An arginine on one helix is the landmark of this site on the DUF1841 domain-containing protein from Leptospirillum: its charged tip offers salt bridges and hydrogen bonds, and its long stem offers a packing surface.

Target sequence: MNLFDRENQWRFSSIAQRKKVGPLEGEDQSIAELMDLHPELEPFWALGEGSASPQEVDGGIVNPFVHLMFHLQVQNQIEKEYPPEVKMAFLRLVEQGLSDHDALHAIIGVFADIAFRATRRAQTFDETEYVSSLSRLTVG

Starting minibinder, 81 residues: LSNYKGLSPEEKEKLVKKDSKELLKKIEDAAEESKRKGNRHKYEKLMQLKKELIEDMKNGKVDEFVLLTMFNQYIFIVNLQ

Predicted complex (target, then binder):
């Protein structure tokens, strides 16, 4: 998934509007549920392509599209158990005391660093680095 | 981060150099704050990003797209944890 893909940006904006009217289907419903877990980002989804640029939230700056896209990617990895190290890290972090949400965010942090580098280098995502970094990921 | 749309190549180059230095300072300040607060994980991520930005600046490899992705990564690191 391209971090700056305009088709995905429009899809997220459409989902944000449609979720207000009624339940969605399949992956769109999963995305809507993720959006509801991040209510601080709700005002930005109506911006369309603007949702993919940095926005100020509670004195910080976030990119709503990028945040949700990484969240979706990691959740899919856990559901598919591929690479298997992702679910292993998730379960280990939860066992160490993190909530499900915080465990996901820790993994997303690892994924995001590698994804940003791959994007600016026009290279494929370095799965070996990802797996290695996940094996070292702990609560502290 | 500046708006680069409609600028000539020369104008973009000057602005990218200016914005790169500003981003580097933001990364340095955030790393120092993370170290002061004892957030070693965030500190290490910011120091790695700093190293990458410095290397790319030295090699003339920073354009508006590279800078955009580094700025977004900086924001993500600062605000996720």
């Amino acid at each position: 998934m391209n971090l700056f893909d305009r088709e995905n940006q429009w899809r997220f904006s459409s989902i944000a509007q449609r979720k207000k009217v009624g339940p969605l289907e399949g992956e769109d419903q999963s995305i809507a549920e993720l959006m509801d877990l991040h209510p601080e980002l709700e005002p930005f989804w109506a911006l369309g392509e603007g949702s993919a640029s940095p926005q100020e939230v509670d004195g910080g700056i976030v990119n709503p599209f990028v945040h949700l896209m990484f969240h979706l990617q990691v959740q899919n990895q856990i559901e598919k158990e591929y690479p298997p190290e992702v679910k292993m890290a998730f379960l280990r972090l939860v066992e160490q005391g993190l909530s499900d949400h915080d465990a996901l965010h820790a993994i997303i942090g690892v994924f995001a660093d590698i994804a940003f580098r791959a994007t600016r280098r026009a290279q494929t995502f370095d799965e070996t680095e990802y797996v290695s970094s996940l094996s070292r990921l702990t609560v502290g | 981060l500046s708006n680069y749309k409609g600028l000539s190549p020369e104008e973009k180059e000057k602005l990218v150099k200016k914005d790169s230095k500003e981003l580097l300072k933001k990364i340095e300040d955030a790393a120092e704050e993370s170290k002061r607060k004892g957030n070693r994980h965030k500190y290490e991520k910011l120091m790695q990003l700093k190293k990458e930005l410095i290397e790319d600046m030295k090699n003339g490899k920073v354009d508006e797209f590279v800078l955009l992705t580094m700025f977004n990564q900086y924001i993500f690191i600062v605000n996720l944890q």

All structures and outcomes here are computational predictions, with no experimental measurements behind them.

That arginine is the target's R120. Binder helix 3 runs past it, across a hydrophobic patch around target F70 and F116, to the target's G60–N63 loop, while helix 2 supplies charged contacts. Below, substituted residues are the binder's, and the partners they touch are the target's.

## Design 1: E52Q+F76M+Q81T

E52 forms salt bridges with R117 and R120, F76 fills the hydrophobic patch, and terminal Q81 grazes H105 and A106. The variant ranks far lower than the start, with no reliable pose. Disturbing charge pairing and central packing together may be too much.

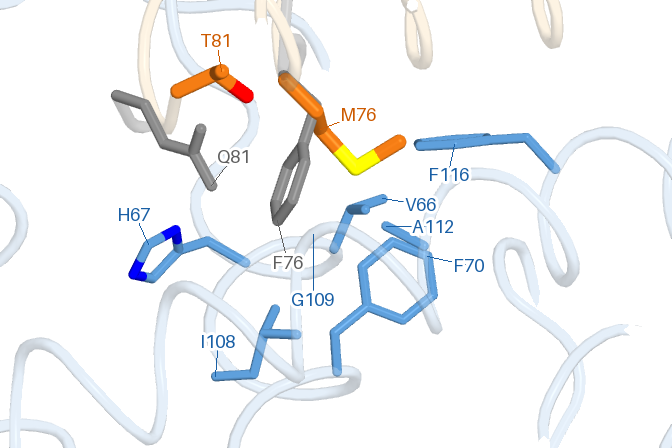
F76M and Q81T overlaid on the earlier pose near target F70 and F116, with old side chains gray, new ones orange and target residues blue. Dashes in these pictures mark polar contacts in a single prediction; some don't hold up in repeat predictions, and the text doesn't count them.

## Design 2: N72Q+I75K+L80M

N72 hydrogen-bonds to N63, I75 lies against P54, I61 and V62, and L80 touches H105. The ranking hardly moves, so the start stays. Q72 packs against F4, V62 and F116, K75 only brushes V62, and M80 meets G109. The new packing may offset what is lost.

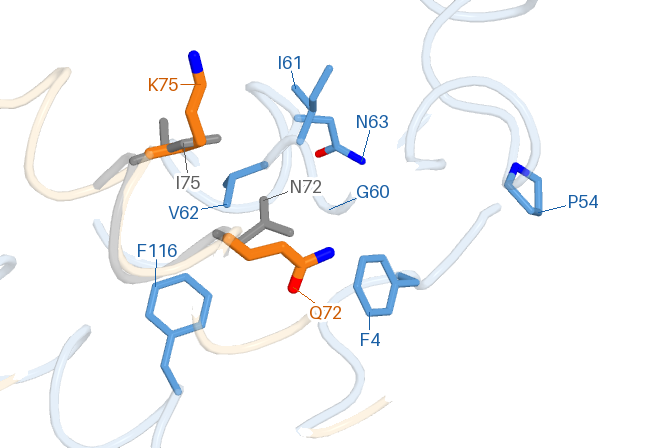
N72Q and I75K beside target F4, V62 and N63.

## Design 3: M70Y+I75A

M70 rests on R120, and I75 on P54, I61 and V62. This pair ranks higher and becomes the current lead. Y70 both packs against R120 and hydrogen-bonds to it, while A75 retains P54 and I61. Tyrosine's ring and hydroxyl plausibly suit arginine, though the smaller residue at 75 may also contribute.

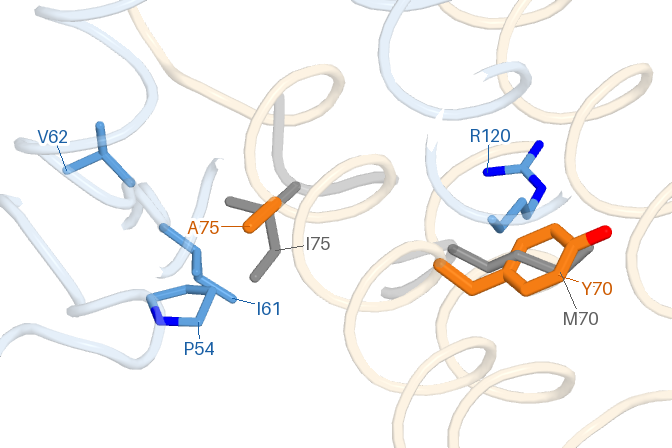
M70Y and I75A with target R120, P54 and I61.

## Design 4: N72S+V78F

N72 bonds to N63 and touches F4, P54 and F116, whereas V78 has no lasting contact. The result is level with the current lead, which stays. S72 keeps N63 and F116, and F78 reaches I61, but binder Y70 loses its hydrogen bond. Gains and losses may cancel.

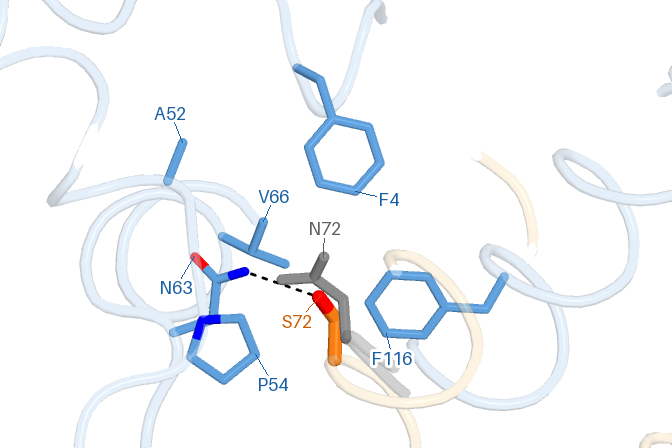
N72S near target N63 and F116.

## Design 5: E52W+N72Q

E52 pairs with R117 and R120, and N72 bonds to N63. The design ranks far lower, and no dependable pose emerges. Since N72Q was tolerated in design 2, the likelier cause is a bulky, uncharged tryptophan facing the arginines.

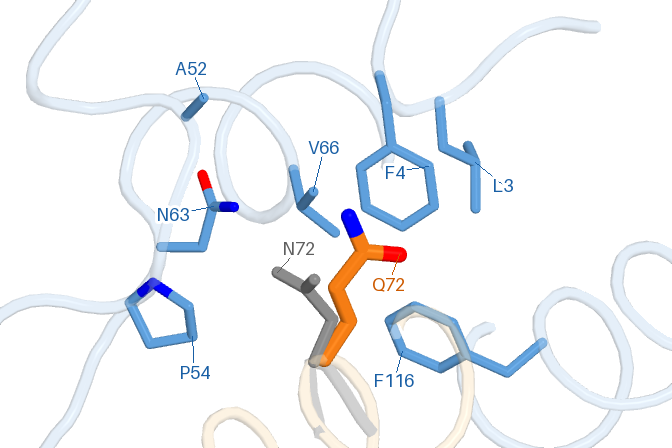
N72Q overlaid on the earlier pose near target F4, N63 and F116.

## Design 6: K45D+F65H+Q73M

K45 pairs with D113 and bonds to G109's backbone, F65 covers F4 and T119, and Q73 hydrogen-bonds to D113 and R120. Together the substitutions rank lower. D45 and H65 disengage, and M73 packs against A112, D113 and F116 without hydrogen bonds. Acidic D113 loses its polar partners and may repel D45.

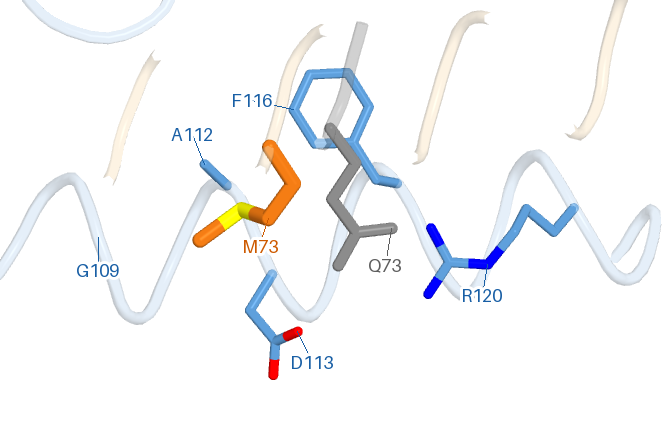
Q73M among target D113, F116 and R120.

## Design 7: Y70Q+I77N+Q81Y

Y70 packs and bonds with R120, I77 skims D113, and Q81 skims H105. This one also ranks lower. Q70 keeps only the packing, while N77 and Y81 remain marginal. Losing the tyrosine is the most visible explanation, although it is not isolated.

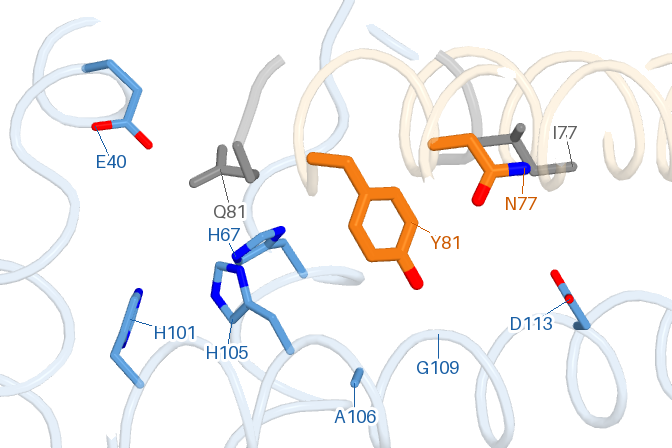
I77N and Q81Y near target D113 and H105.

## Design 8: L49M+L80F

L49 just reaches R120, and L80 has no persistent partner in the current lead. The ranking is essentially unchanged, and neither substitution is kept. M49 makes no stable contact. F80 gains V62, H67 and H105, but binder F76 loses F116, perhaps trading central packing for packing at the rim.

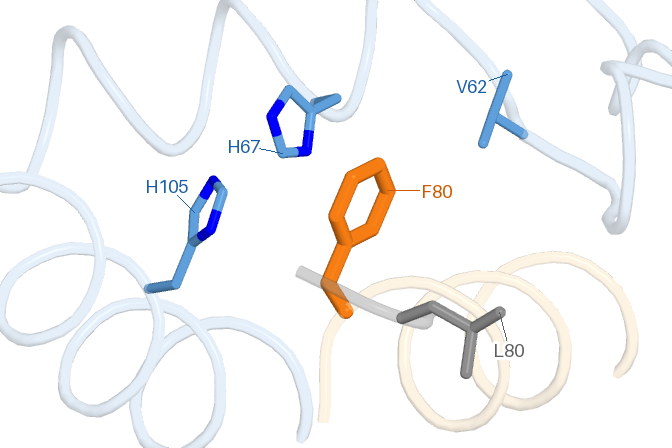
L80F by target V62, H67 and H105, with the old binder overlaid on the new pose.

## Design 9: E52S+F76L+Q81M

E52 holds the arginine salt bridges, F76 spans H67, F70, I108, A112 and F116, and Q81 grazes H105. The variant ties with the current lead, which stays. S52 scarcely reaches R120, L76 retains H67 and F70, and M81 is free. The contacts don't explain this tolerance, but neither glutamate nor phenylalanine appears indispensable.

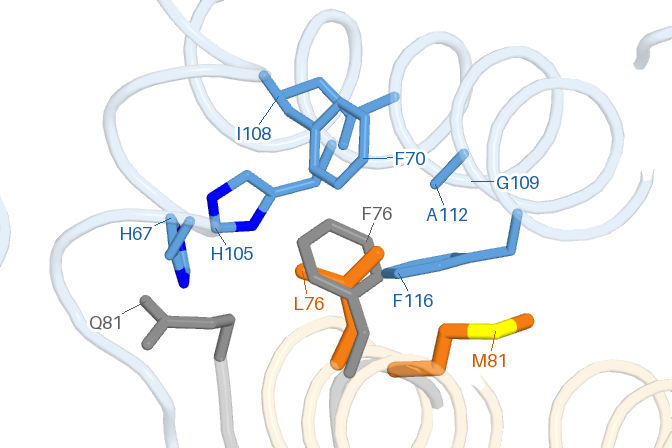
F76L and Q81M near target H67, F70 and H105.

## Design 10: E52Q+V66Y

E52 pairs with R117 and R120, and binder V66 leans on R120. The combination ranks lower. Q52 hydrogen-bonds to R120 and Y66 to its backbone, while binder Y70 loses its bond. Because serine was tolerated at 52, lost charge is an incomplete explanation, and crowding around R120 may matter.

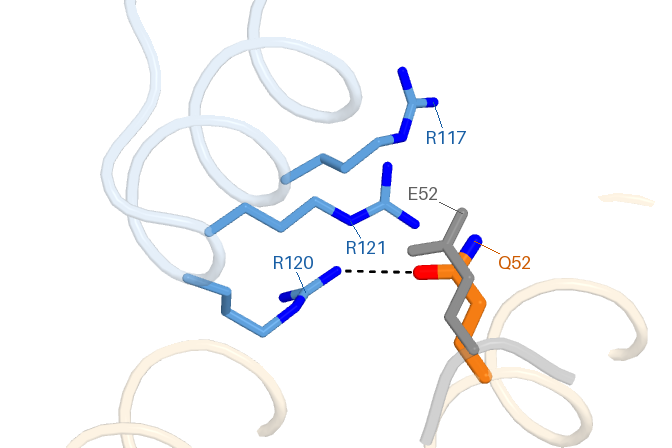
E52Q facing target R117, R120 and R121.

## Design 11: K45L+F65I+F76H

K45 engages D113 and G109, F65 covers F4 and T119, and F76 occupies the hydrophobic patch. The ranking falls far lower. L45 loses contact, I65 only brushes F4, and H76 turns to G109, bonding to its backbone. That bond probably cannot repay a vacated patch and a lost salt bridge.

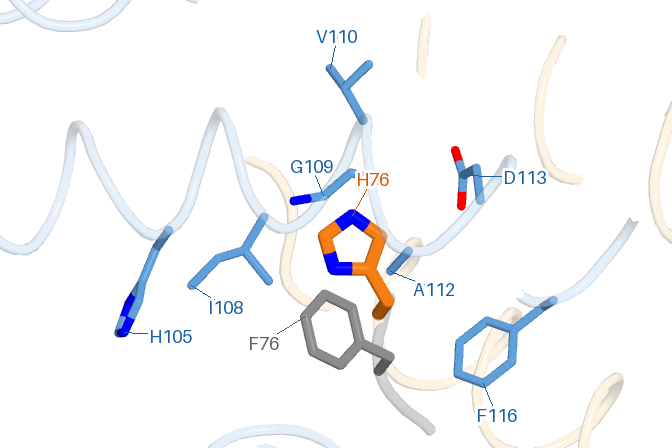
F76H near target G109, A112 and F116.

## Design 12: K45R+A75K

K45 pairs with D113, and A75 touches P54 and I61. This design ranks higher and takes over as the current lead. The pose shifts: R45 keeps the salt bridge and packs on G109, and K75 bonds to G60's backbone. Binder D56 also pairs with R121, and binder H41 reaches T138 and G140. Lysine at 75 brought no gain in design 2, so any benefit probably depends on context.

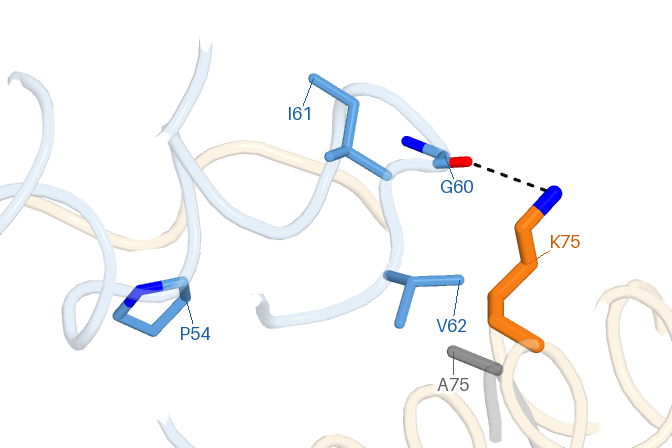
A75K beside target G60, I61 and V62.

## Design 13: D56L+L68F+Y70L

D56 pairs with R121, L68 touches F4, and Y70 bonds to R120. The trio ranks lower. L56 disengages, F68 still meets F4, and L70 merely packs on R120. Removing polar partners from the arginines is a plausible cost, though binder K75 also loses its backbone bond.

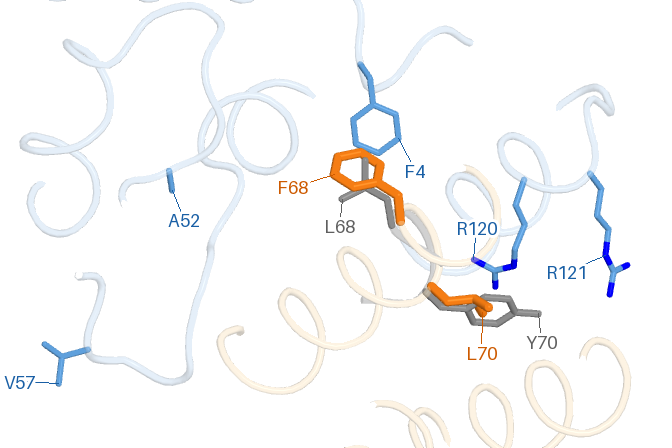
L68F and Y70L with target F4 and R120.

## Design 14: L1M+F71H+N79H

L1 has no regular partner, F71 lies on V57 and G60, and N79 touches V62. Ranking higher, this becomes the current lead. M1 and H71 make no steady contact, but H79 bonds to G60's backbone. Binder K75 now bonds to I61's backbone and R45 to G109's, while the H41 and D56 contacts disappear. A better grip on the loop backbone may explain the gain.

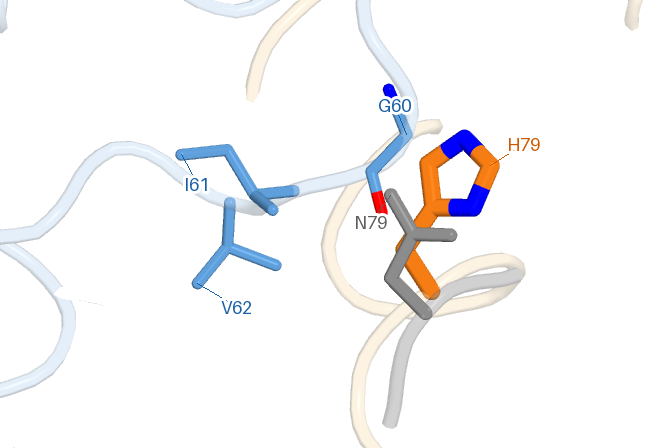
N79H beside target G60, I61 and V62.

## Design 15: Q73F+K75Q

Q73 hydrogen-bonds to D113 and R120, and K75 to I61's backbone. The pair ranks far lower. In a shifted pose, F73 and Q75 still pack but form no hydrogen bonds, and binder F76 loses target V66 and F70. Packing seems a poor replacement for these polar links.

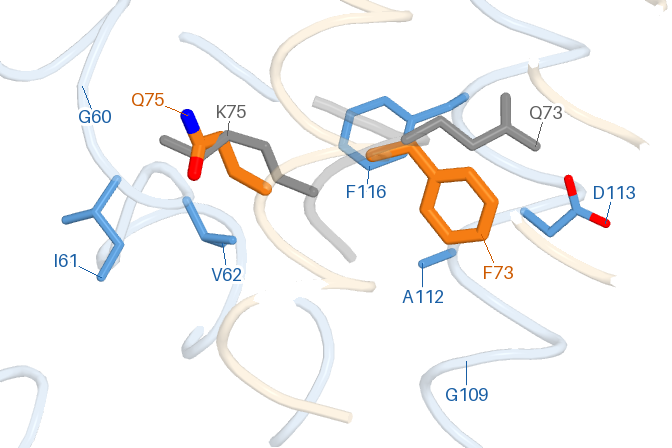
Q73F and K75Q near target D113, F116 and I61.

## Design 16: T69D+Q73T

T69 rests against R120, and Q73 bridges D113 and R120. This design ranks far lower, without a trustworthy pose. Threonine may be too short to make that bridge, and aspartate may be costly to bury, even beside arginine.

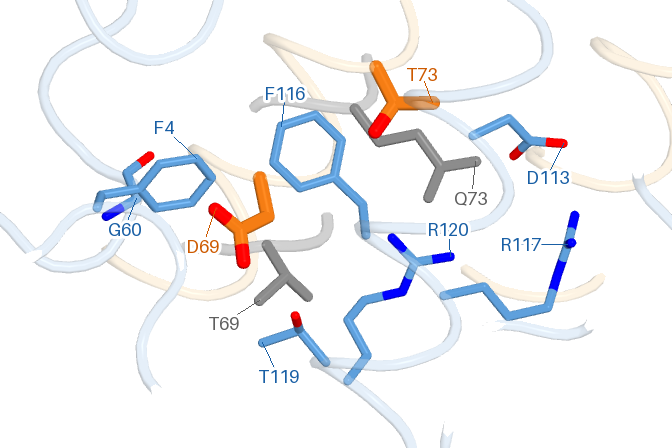
T69D and Q73T overlaid on the earlier pose near target D113, F116 and R120.

## What this target wants

The best overall is design 14, which ranks far higher than the start and has a confidently predicted interface. It carries L1M+K45R+M70Y+F71H+I75K+N79H.

Final sequence: MSNYKGLSPEEKEKLVKKDSKELLKKIEDAAEESKRKGNRHKYERLMQLKKELIEDMKNGKVDEFVLLTYHNQYKFIVHLQ

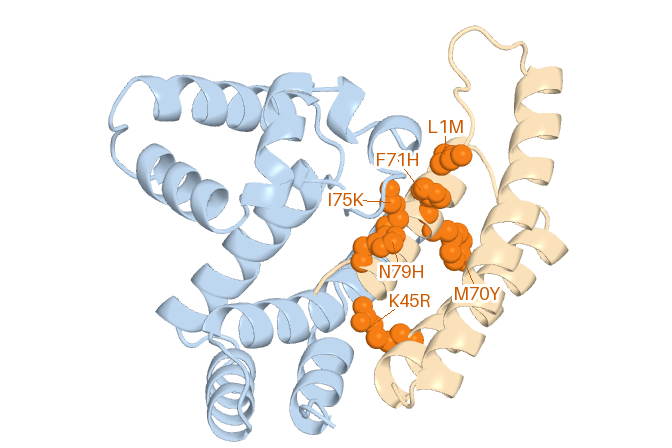
The final complex, with the target pale blue, the binder pale orange and side chains that differ from the start as orange spheres.

The predictions favor a hydrophobic center with well-matched polar contacts around it. Binder position 76 suits phenylalanine, or perhaps leucine, against target H67 and F70, while binder F65 and L68 cover target F4. Target D113 favors a positive residue at binder 45 and glutamine at 73, which also reaches R120. The target's arginines suit binder Y70 and E52, although serine is tolerated at 52. The backbone of target G60 and I61 takes hydrogen bonds from binder H79 and K75.

Substitutions always came in groups, so individual credit is uncertain. Still, the predictions argue against removing the positive charge at binder 45, replacing Q73 or Y70, adding bulk at 52 or 66, or putting a polar side chain at 76.